# Side-chain changes in a minibinder designed against UreE

The target is the urease accessory protein UreE from Sporosarcina, with the sequence: MIVEEVVMNVRDLDSGEFEKRHKEKVYLESAHLMKRIQRVETDHGREIGIRLKNPRDLEAGDILHMDDKNIILIDVLSDDLLVISPRTMLEMGTIAHQLGNRHLPAQFEDKDMLVQYDYLVEELLQEMDIPFKREERKVAKAFRHIGHSHD

The starting binder, of 83 residues, is: GRIEIKFKIFPDDGRMIIVVKVEYIDPEDPDEEDRDSVSAAAELSATDTIEEILEKAEKLAKKLLKKLEKIYEEDKKEKKKKN

Here is the predicted structure of the unmutated complex.
């Protein structure tokens, strides 16, 4: 099966329409969400050739195929994260600047900053006395580097 | 270059899942975004023994290694055509 377009994301599908269909999953590492061209096998052994025509990253919950009885969707493997919860804008600005200087990709949720676990980042957060937690979490989007120095 | 094979086993939606990924790391193209890789998943039975799990993992890894070899050779031919 060749997939050239994402049908929609599960978040935009009526829950009744989702629940009535059999689910077949493609499990991806979060880093592979940015790969628009890849070959994968579902949890049912079905080979899927992903070859997206339009530039976009895949996201957790993206539906690759939907018919009357079946949905094939992306699920993402968990990442080991530092969930950073600064108490003030000064704390957020300080830690974001520090981690940005280290070229660490980040995501932001509400008042939290998410980065992949790094021992040195954990030490920095402890030294700065900035609240954080280490937890395993499925992220919906890939962690991408800003600035595109990719050689 | 090197080949990396990873196994992950985890619960999902009341099932136990194994994911196998095989990836080729080209020392001349170390960019992680452009790596040739293939992956597969399978459901594990609640009654699978450790030996049965390892057999499933081996079967998946062998299949994926053959696929990766084909993809690597195809990518190599495409690069030559562009020159």
């Amino acid at each position: 099966m060749i997939v050239e377009e994402v049908v929609m994301n599960v978040r935009d599908l009526d829950s009744g329409e989702f629940e009535k269909r059999h689910k077949e999953k493609v499990y991806l590492e979060s880093a592979h969400l940015m790969k628009r061209i890849q070959r994968v096998e579902t949890d049912h052994g079905r080979e899927i050739g992903i070859r997206l025509k339009n530039p976009r990253d895949l996201e957790a919950g993206d539906i690759l195929h939907m018919d009357d009885k079946n949905i094939i969707l992306i699920d993402v493997l968990s990442d080991d994260l530092l969930v950073i919860s600064p108490r003030t804008m000064l704390e957020m600005g300080t830690i974001a600047h520090q981690l940005g200087n280290r070229h660490l990709p980040a995501q932001f949720e509400d008042k939290d900053m998410l980065v992949q676990y790094d021992y040195l980042v954990e030490e920095l957060l402890q030294e700065m006395d900035i609240p954080f937690k280490r937890e395993e979490r499925k992220v919906a989007k890939a962690f991408r580097h800003i600035g595109h120095s990719h050689d | 270059g090197r080949i990396e094979i990873k196994f992950k086993i985890f619960p999902d939606d009341g099932r136990m899942i194994i994911v196998v990924k095989v990836e080729y790391i080209d020392p001349e193209d170390p960019d992680e975004e452009d790596r040739d890789s293939v992956s597969a998943a399978a459901e594990l039975s609640a009654t699978d023994t450790i030996e049965e799990i390892l057999e499933k993992a081996e079967k998946l890894a062998k299949k994926l290694l053959k696929k990766l070899e084909k993809i690597y050779e195809e990518d190599k031919k495409e690069k030559k055509k562009k020159n």

The binder's three strands, a loop and a helix face a largely β-stranded surface of UreE. There the target's Tyr27 and Leu77 offer nonpolar contact amid charged residues, including Lys25, Glu29, Lys35, Arg39, Glu41 and Asp43. All structures and effects on binding described here are computed, not measured. Each variant is made from, and compared with, the best design so far, called the template.

## Lys8 to Gln

Carrying Lys8 to Gln, the modelled complex appears as stable as the starting one. On the binder's first strand, lysine only grazes the target's Glu29, Leu77 and Ser78, and glutamine still brushes the first two. There seems to be little to lose here, and the template is unchanged.

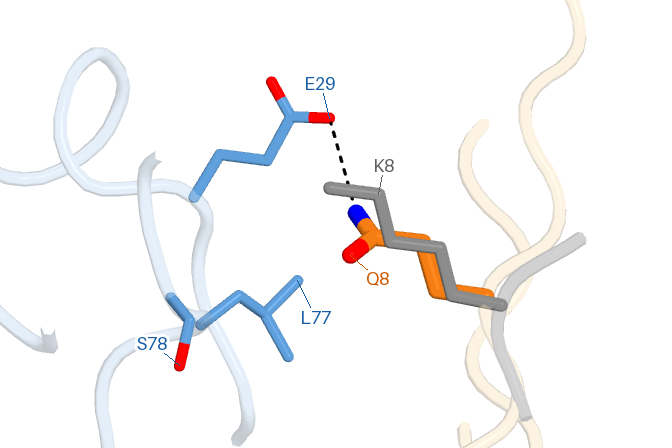
Lys8 to Gln beside the target's Glu29, Leu77 and Ser78, with the old side chain gray, the new one orange and target residues blue. These views use one predicted model apiece and draw its polar contacts as dashes; the text goes by what most predictions agree on, which may be fewer bonds.

## Arg15 to Val and Glu74 to Thr

The predicted outcome for Arg15 to Val with Glu74 to Thr is a large loss. In the template, Arg15 on the second strand forms a salt bridge with the target's Asp43 and a hydrogen bond with its Tyr27, while Glu74 on the helix pairs with the target's Arg39. Short, uncharged replacements cannot make such bridges. The variant cannot be placed reliably on UreE, and neither change can be singled out.

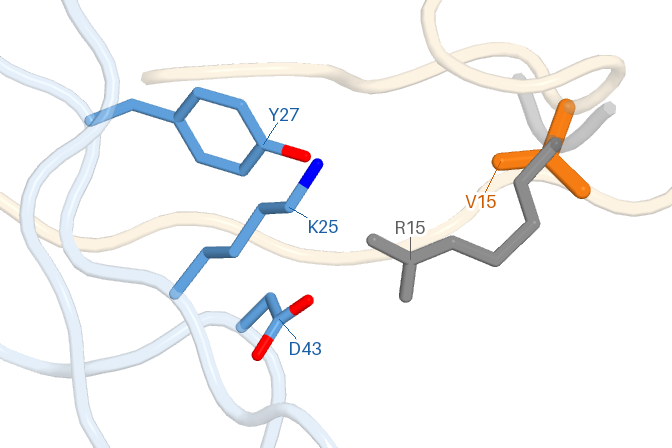
Arg15 to Val, with the target's Lys25, Tyr27 and Asp43.

## Lys21 to Ser and Arg35 to Trp

Lys21 to Ser with Arg35 to Trp likely makes a tighter binder, by prediction. On the second strand, serine gives up lysine's salt bridge to the target's Glu29 and its contact with His32. In the loop, Trp35 keeps a backbone hydrogen bond to the target's Lys35. The binder's Lys8 now pairs with Glu29 and its Glu23 with Lys35, so the benefit may be indirect. Both changes enter the template.

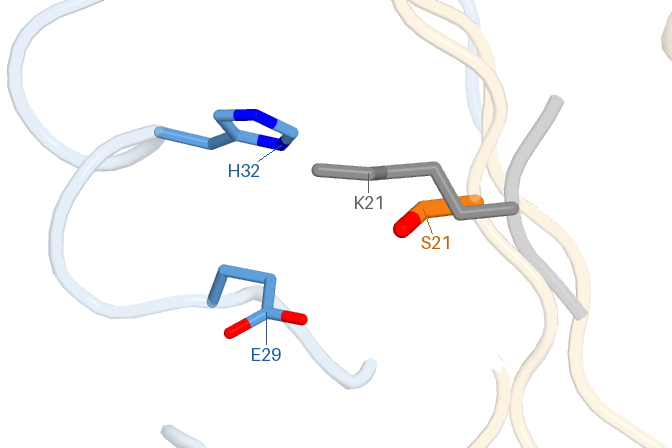
Lys21 to Ser, with the target's Glu29 and His32.

## Glu33 to Asp

With Glu33 changed to Asp, the modelled complex appears less stable than the template. This loop glutamate rests against the target's Met34 and forms a salt bridge with its Arg144. Aspartate has the same charge but holds no lasting contact, probably because it is one methylene shorter. The bridge from the binder's Glu23 to the target's Lys35 also goes, and the change is dropped.

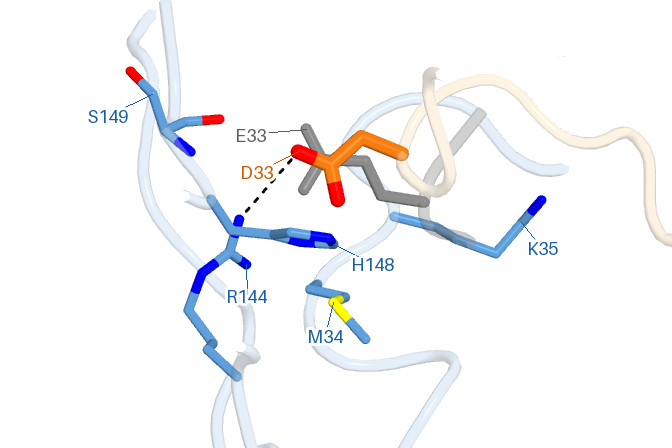
Glu33 to Asp, with the target's Met34, Lys35, Arg144 and His148.

## Lys63 to Leu and Lys67 to Leu

For Lys63 to Leu with Lys67 to Leu, the computed result is a large loss. Both helix lysines pair with the target's Glu41, and Lys67 also reaches its Glu47. Leucine offers this acidic patch no countercharge, which may be why no dependable binding arrangement emerges. The template keeps its lysines.

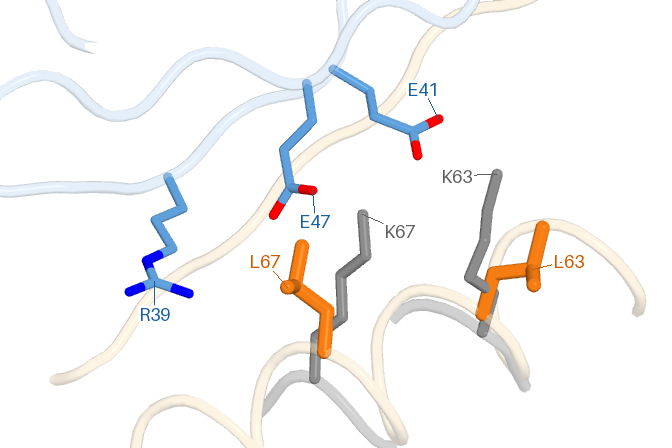
Lys67 to Leu and Lys63 to Leu, with the target's Arg39, Glu41 and Glu47.

## Ser39 to Thr

Ser39 to Thr is expected to tighten binding relative to the template. Serine, on the third strand, is hydrogen-bonded backbone to backbone with the target's Glu41. Threonine extends this pairing to the target's Arg39 and adds contact with its Leu28, plausibly because a β-branched residue suits a strand and brings an extra methyl group. The target's Glu29 now engages the binder's Lys6 and Ser21 in place of Lys8. Thr39 is carried forward.

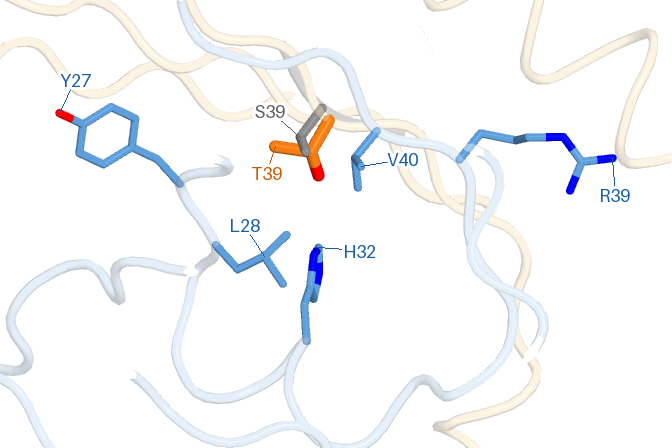
Ser39 to Thr, with the target's Tyr27, Leu28, His32, Arg39 and Val40.

## Glu32 to Pro and Ser37 to Ala

Carrying Glu32 to Pro and Ser37 to Ala, the complex appears more stable in the prediction. Pro32 in the loop retains a backbone hydrogen bond to the target's Lys35, and Ala37 on the third strand lies against that lysine as serine did. These unchanged contacts do not explain the gain, although proline may stiffen the loop. Both changes are kept.

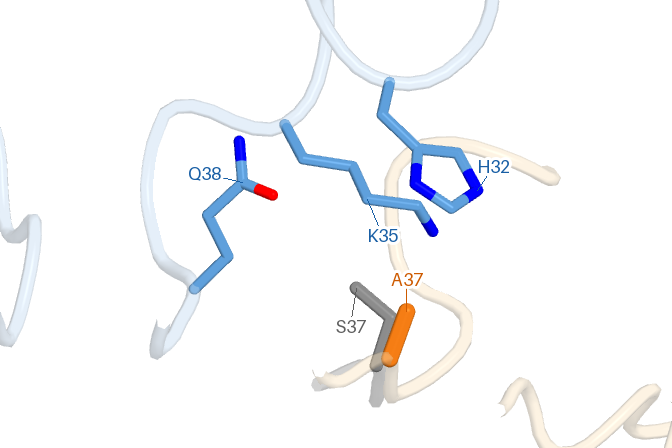
Ser37 to Ala, with the target's His32, Lys35 and Gln38.

## Asp36 to Val and Ile71 to Leu

The predicted outcome for Asp36 to Val with Ile71 to Leu is a gain. Loop residue Asp36 has no steady partner, and valine only skims the target's Ile37. On the helix, leucine keeps isoleucine's contact with the target's Arg39 and adds Gln38. The target's Arg36 also gains a backbone pairing with the binder's Glu33 and a salt bridge with its Asp34. A better-seated loop and helix may both contribute, and the pair joins the template.

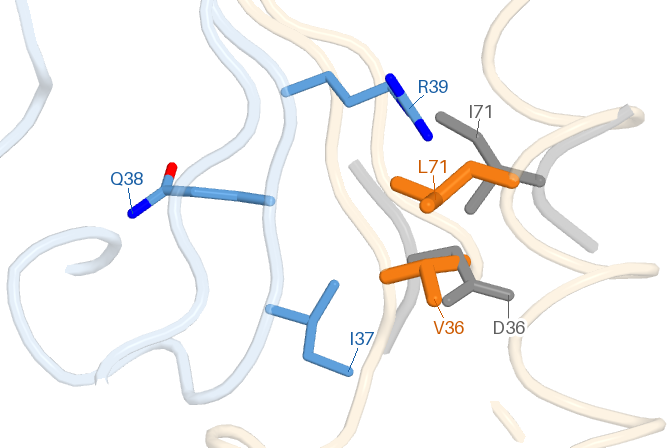
Ile71 to Leu and Asp36 to Val, with the target's Ile37, Gln38 and Arg39.

## Thr39 to Ser

Thr39 to Ser leaves predicted binding neither tighter nor looser. Serine loses contact with the target's Leu28 but preserves the backbone pairing with its Arg39 and Glu41, and the binder's Ala41 joins that pairing. Threonine's earlier advantage thus seems to depend on its surroundings. The template retains Thr39.

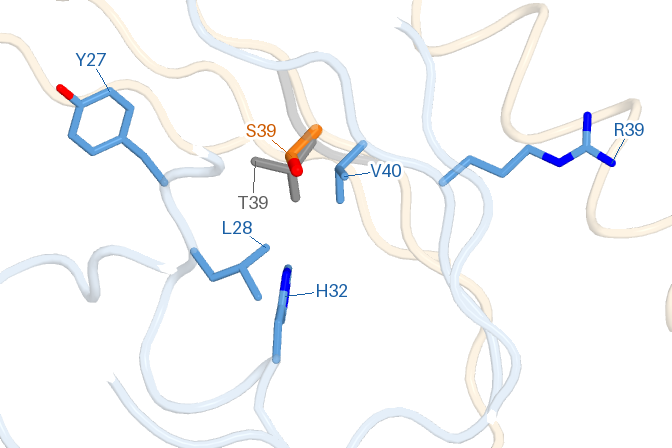
Thr39 to Ser, with the target's Tyr27, Leu28, His32, Arg39 and Val40.

## Lys8 to Gln and Asp31 to Glu

With Lys8 to Gln and Asp31 to Glu, the modelled complex appears less stable. In this template, Lys8 touches the target's Leu77, hydrogen-bonds to Ser78 and forms a salt bridge with Glu136. Glutamine keeps only the Leu77 contact, while loop position 31 has no steady partner with either acid. Lys8 may matter more now that it has polar partners, though the two changes are not separated. Neither is kept.

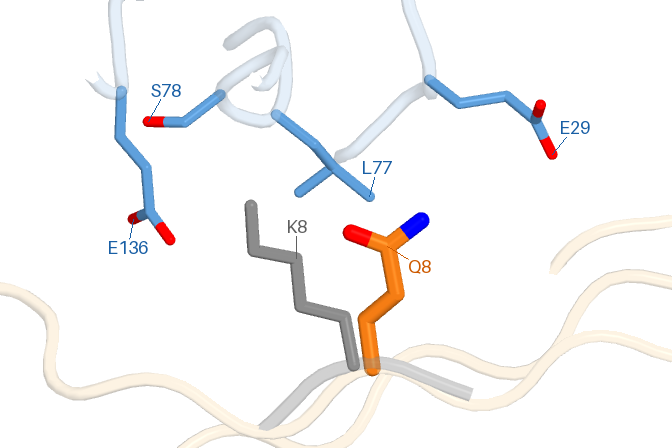
Lys8 to Gln, with the target's Glu29, Leu77, Ser78 and Glu136.

## Arg15 to Tyr and Trp35 to Tyr

The computed outcome for Arg15 to Tyr with Trp35 to Tyr is a large loss. Tyr15 forfeits the salt bridge to the target's Asp43 and finds no substitute, whereas Tyr35 keeps the backbone bond to the target's Lys35. The target's Arg36 also loses its links to the binder's Glu33 and Asp75. Both variants lacking Arg15 fare very poorly, suggesting that its charge matters, but each carries a second change. The template stands.

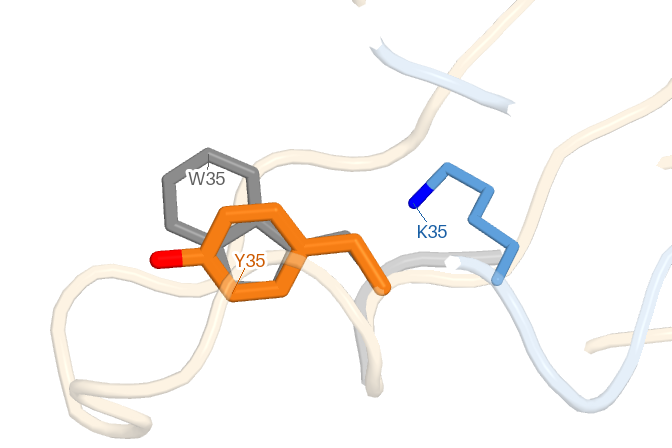
Trp35 to Tyr, with the target's Lys35.

## Asp34 to Asn

Asp34 to Asn likely leaves the binder, as modelled, neither tighter nor looser. In the loop, the salt bridge to the target's Arg36 becomes a hydrogen bond. A neutral polar group appears sufficient here, and the template keeps Asp34.

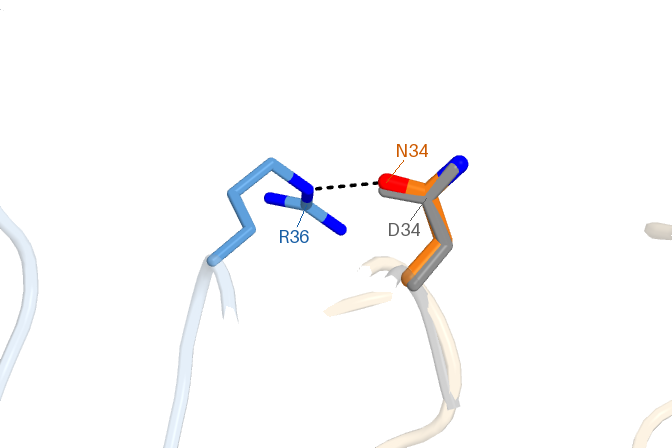
Asp34 to Asn, with the target's Arg36.

## Glu33 to Arg and Thr39 to Asp

Carrying Glu33 to Arg and Thr39 to Asp, the predicted complex appears less stable. Arg33 loses glutamate's bonds to the target's Arg144 and His150 and puts positive charge near both Arg144 and Arg36. Asp39 keeps the strand pairing and gains a hydrogen bond to the target's His32, but sits close to its Glu29. Repulsion at either position could be responsible, and both changes are discarded.

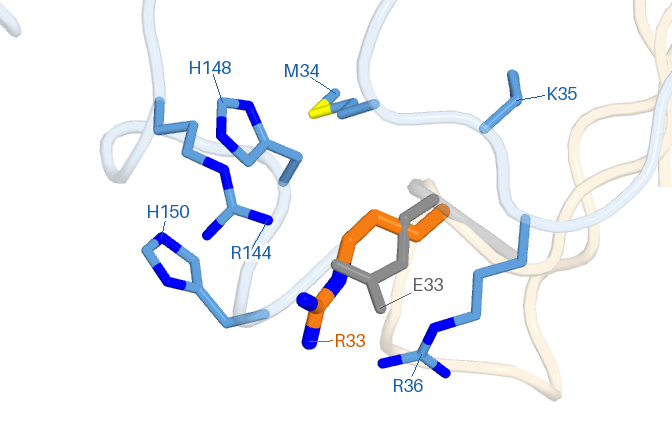
Glu33 to Arg, with the target's Met34, Arg36, Arg144 and His150.

## Glu23 to Tyr

For Glu23 to Tyr, the predicted result is a large loss. Glutamate on the second strand forms a salt bridge with the target's Lys35, whereas tyrosine leans against its His32. The binder's Lys6 and Ser21 also lose their bonds to the target's Glu29. Beyond removing a charge, the bulky ring may unsettle neighboring contacts. Glu23 stays.

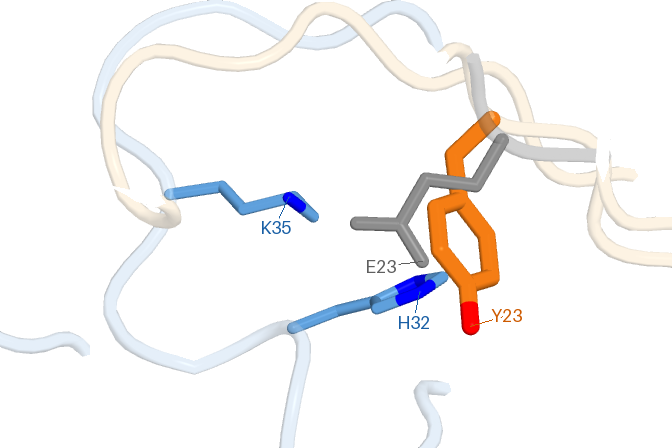
Glu23 to Tyr, with the target's His32 and Lys35.

## Asp29 to Glu and Asp34 to Asn

Asp29 to Glu with Asp34 to Asn is expected to make binding neither tighter nor looser. The binder's loop position 29 has no lasting target contact with either acid, and Asn34 now only grazes the target's Arg36. This again suggests that the Asp34 salt bridge is dispensable. The template is unchanged.

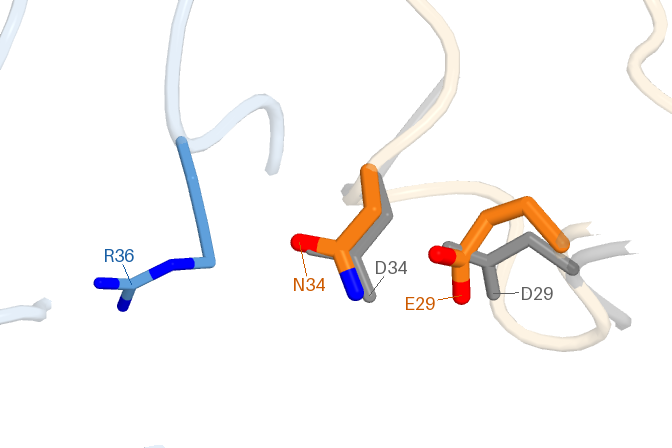
Asp34 to Asn and Asp29 to Glu, with the target's Arg36.

## Asp12 to Glu and Glu33 to Leu

With Asp12 to Glu and Glu33 to Leu, the modelled complex appears less stable. On the first strand, Glu12 keeps the salt bridge to the target's Lys25 and adds Lys138, but loses the hydrogen bond to Tyr27. Leu33 touches the target's Met34 and His148 yet gives up the bonds to Arg36, Arg144 and His150. Nonpolar contact seems a poor substitute for these, though Glu12 may share the cost. Neither change is adopted.

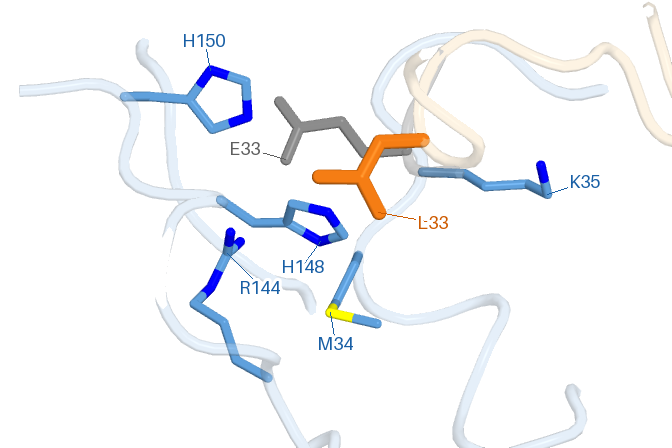
Glu33 to Leu, with the target's Met34, Arg144, His148 and His150.

## Ala41 to Asp

The computed outcome for Ala41 to Asp is a wash. On the third strand, aspartate keeps alanine's contact with the target's Tyr27 and also meets its Asp43. The contacts do not show why an acid is tolerated beside another acid. Ala41 remains in the template.

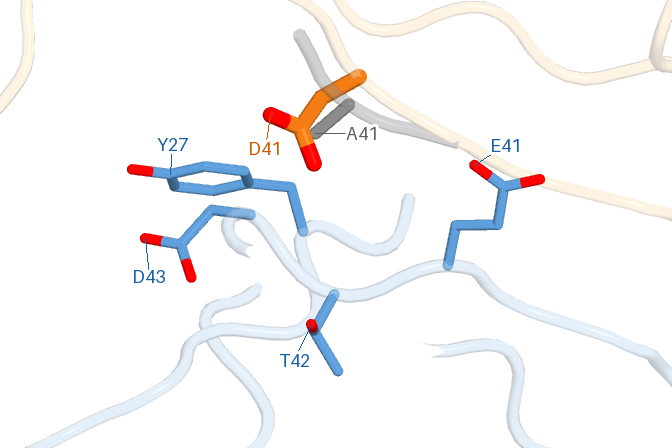
Ala41 to Asp, with the target's Tyr27, Glu41, Thr42 and Asp43.

## Lys8 to His and Val19 to Ala

Lys8 to His with Val19 to Ala likely makes a looser binder, by prediction. His8 hydrogen-bonds to the target's Glu29 and still touches Leu77, but loses Ser78 and Glu136. On the second strand, Ala19 keeps valine's contact with the target's Leu77 but no longer reaches Tyr27. Lost polar bonds and thinner packing may both contribute, and the pair is not kept.

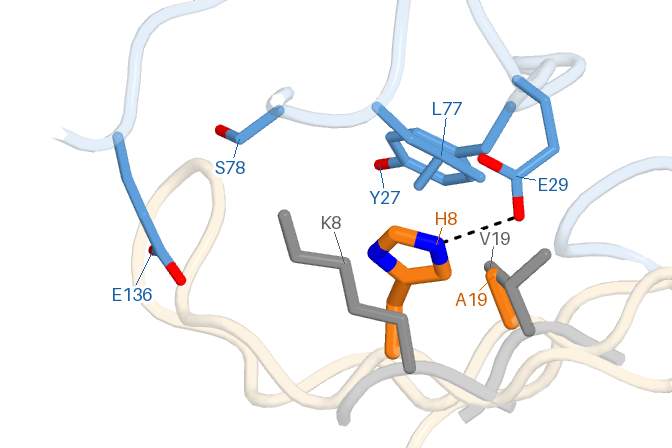
Lys8 to His and Val19 to Ala, with the target's Tyr27, Glu29, Leu77, Ser78 and Glu136.

## The final design

The best design overall carries Ser21, Pro32, Trp35, Val36, Ala37, Thr39 and Leu71. It is predicted to bind far better than the starting binder, with a confidently modelled interface.

Its sequence is: GRIEIKFKIFPDDGRMIIVVSVEYIDPEDPDPEDWVAVTAAAELSATDTIEEILEKAEKLAKKLLKKLEKLYEEDKKEKKKKN

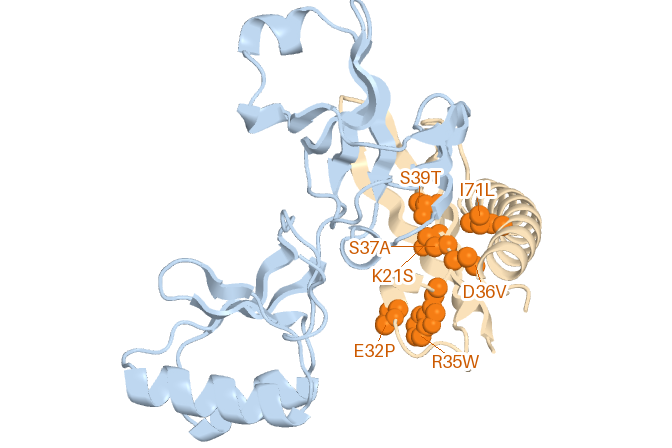
The final complex, with the target pale blue, the binder pale orange and side chains that differ from the start as orange spheres.

## What the predictions favor against UreE

The predictions favor a binder that pairs its third strand with the target's backbone at Arg39 and Glu41, with threonine or serine at binder position 39. Nonpolar Phe10, Ile17 and Val19 cover the target's Tyr27, with Phe10 and Val19 also meeting Leu77, while Leu71 lies against the target's Gln38 and Arg39.

Around these contacts, complementary charge is favored. The clearest cases, each tested by a single change, are the binder's Glu23, facing the target's Lys35, and Glu33, long enough to reach the target's Arg144. Paired changes also support positive side chains at binder position 15 (for Asp43), positions 63 and 67 (for Glu41 and Glu47) and position 8 (for Ser78 and Glu136), and an acid at position 74 (for Arg39). Binder position 34 accepts a neutral amide, and position 41 accepts aspartate.

The predictions argue against a bulky ring at position 23, a shorter acid at position 33 and, less certainly, like charges near the target's Arg144 or Glu29. They also disfavor trading charged anchors for nonpolar side chains on this highly charged surface.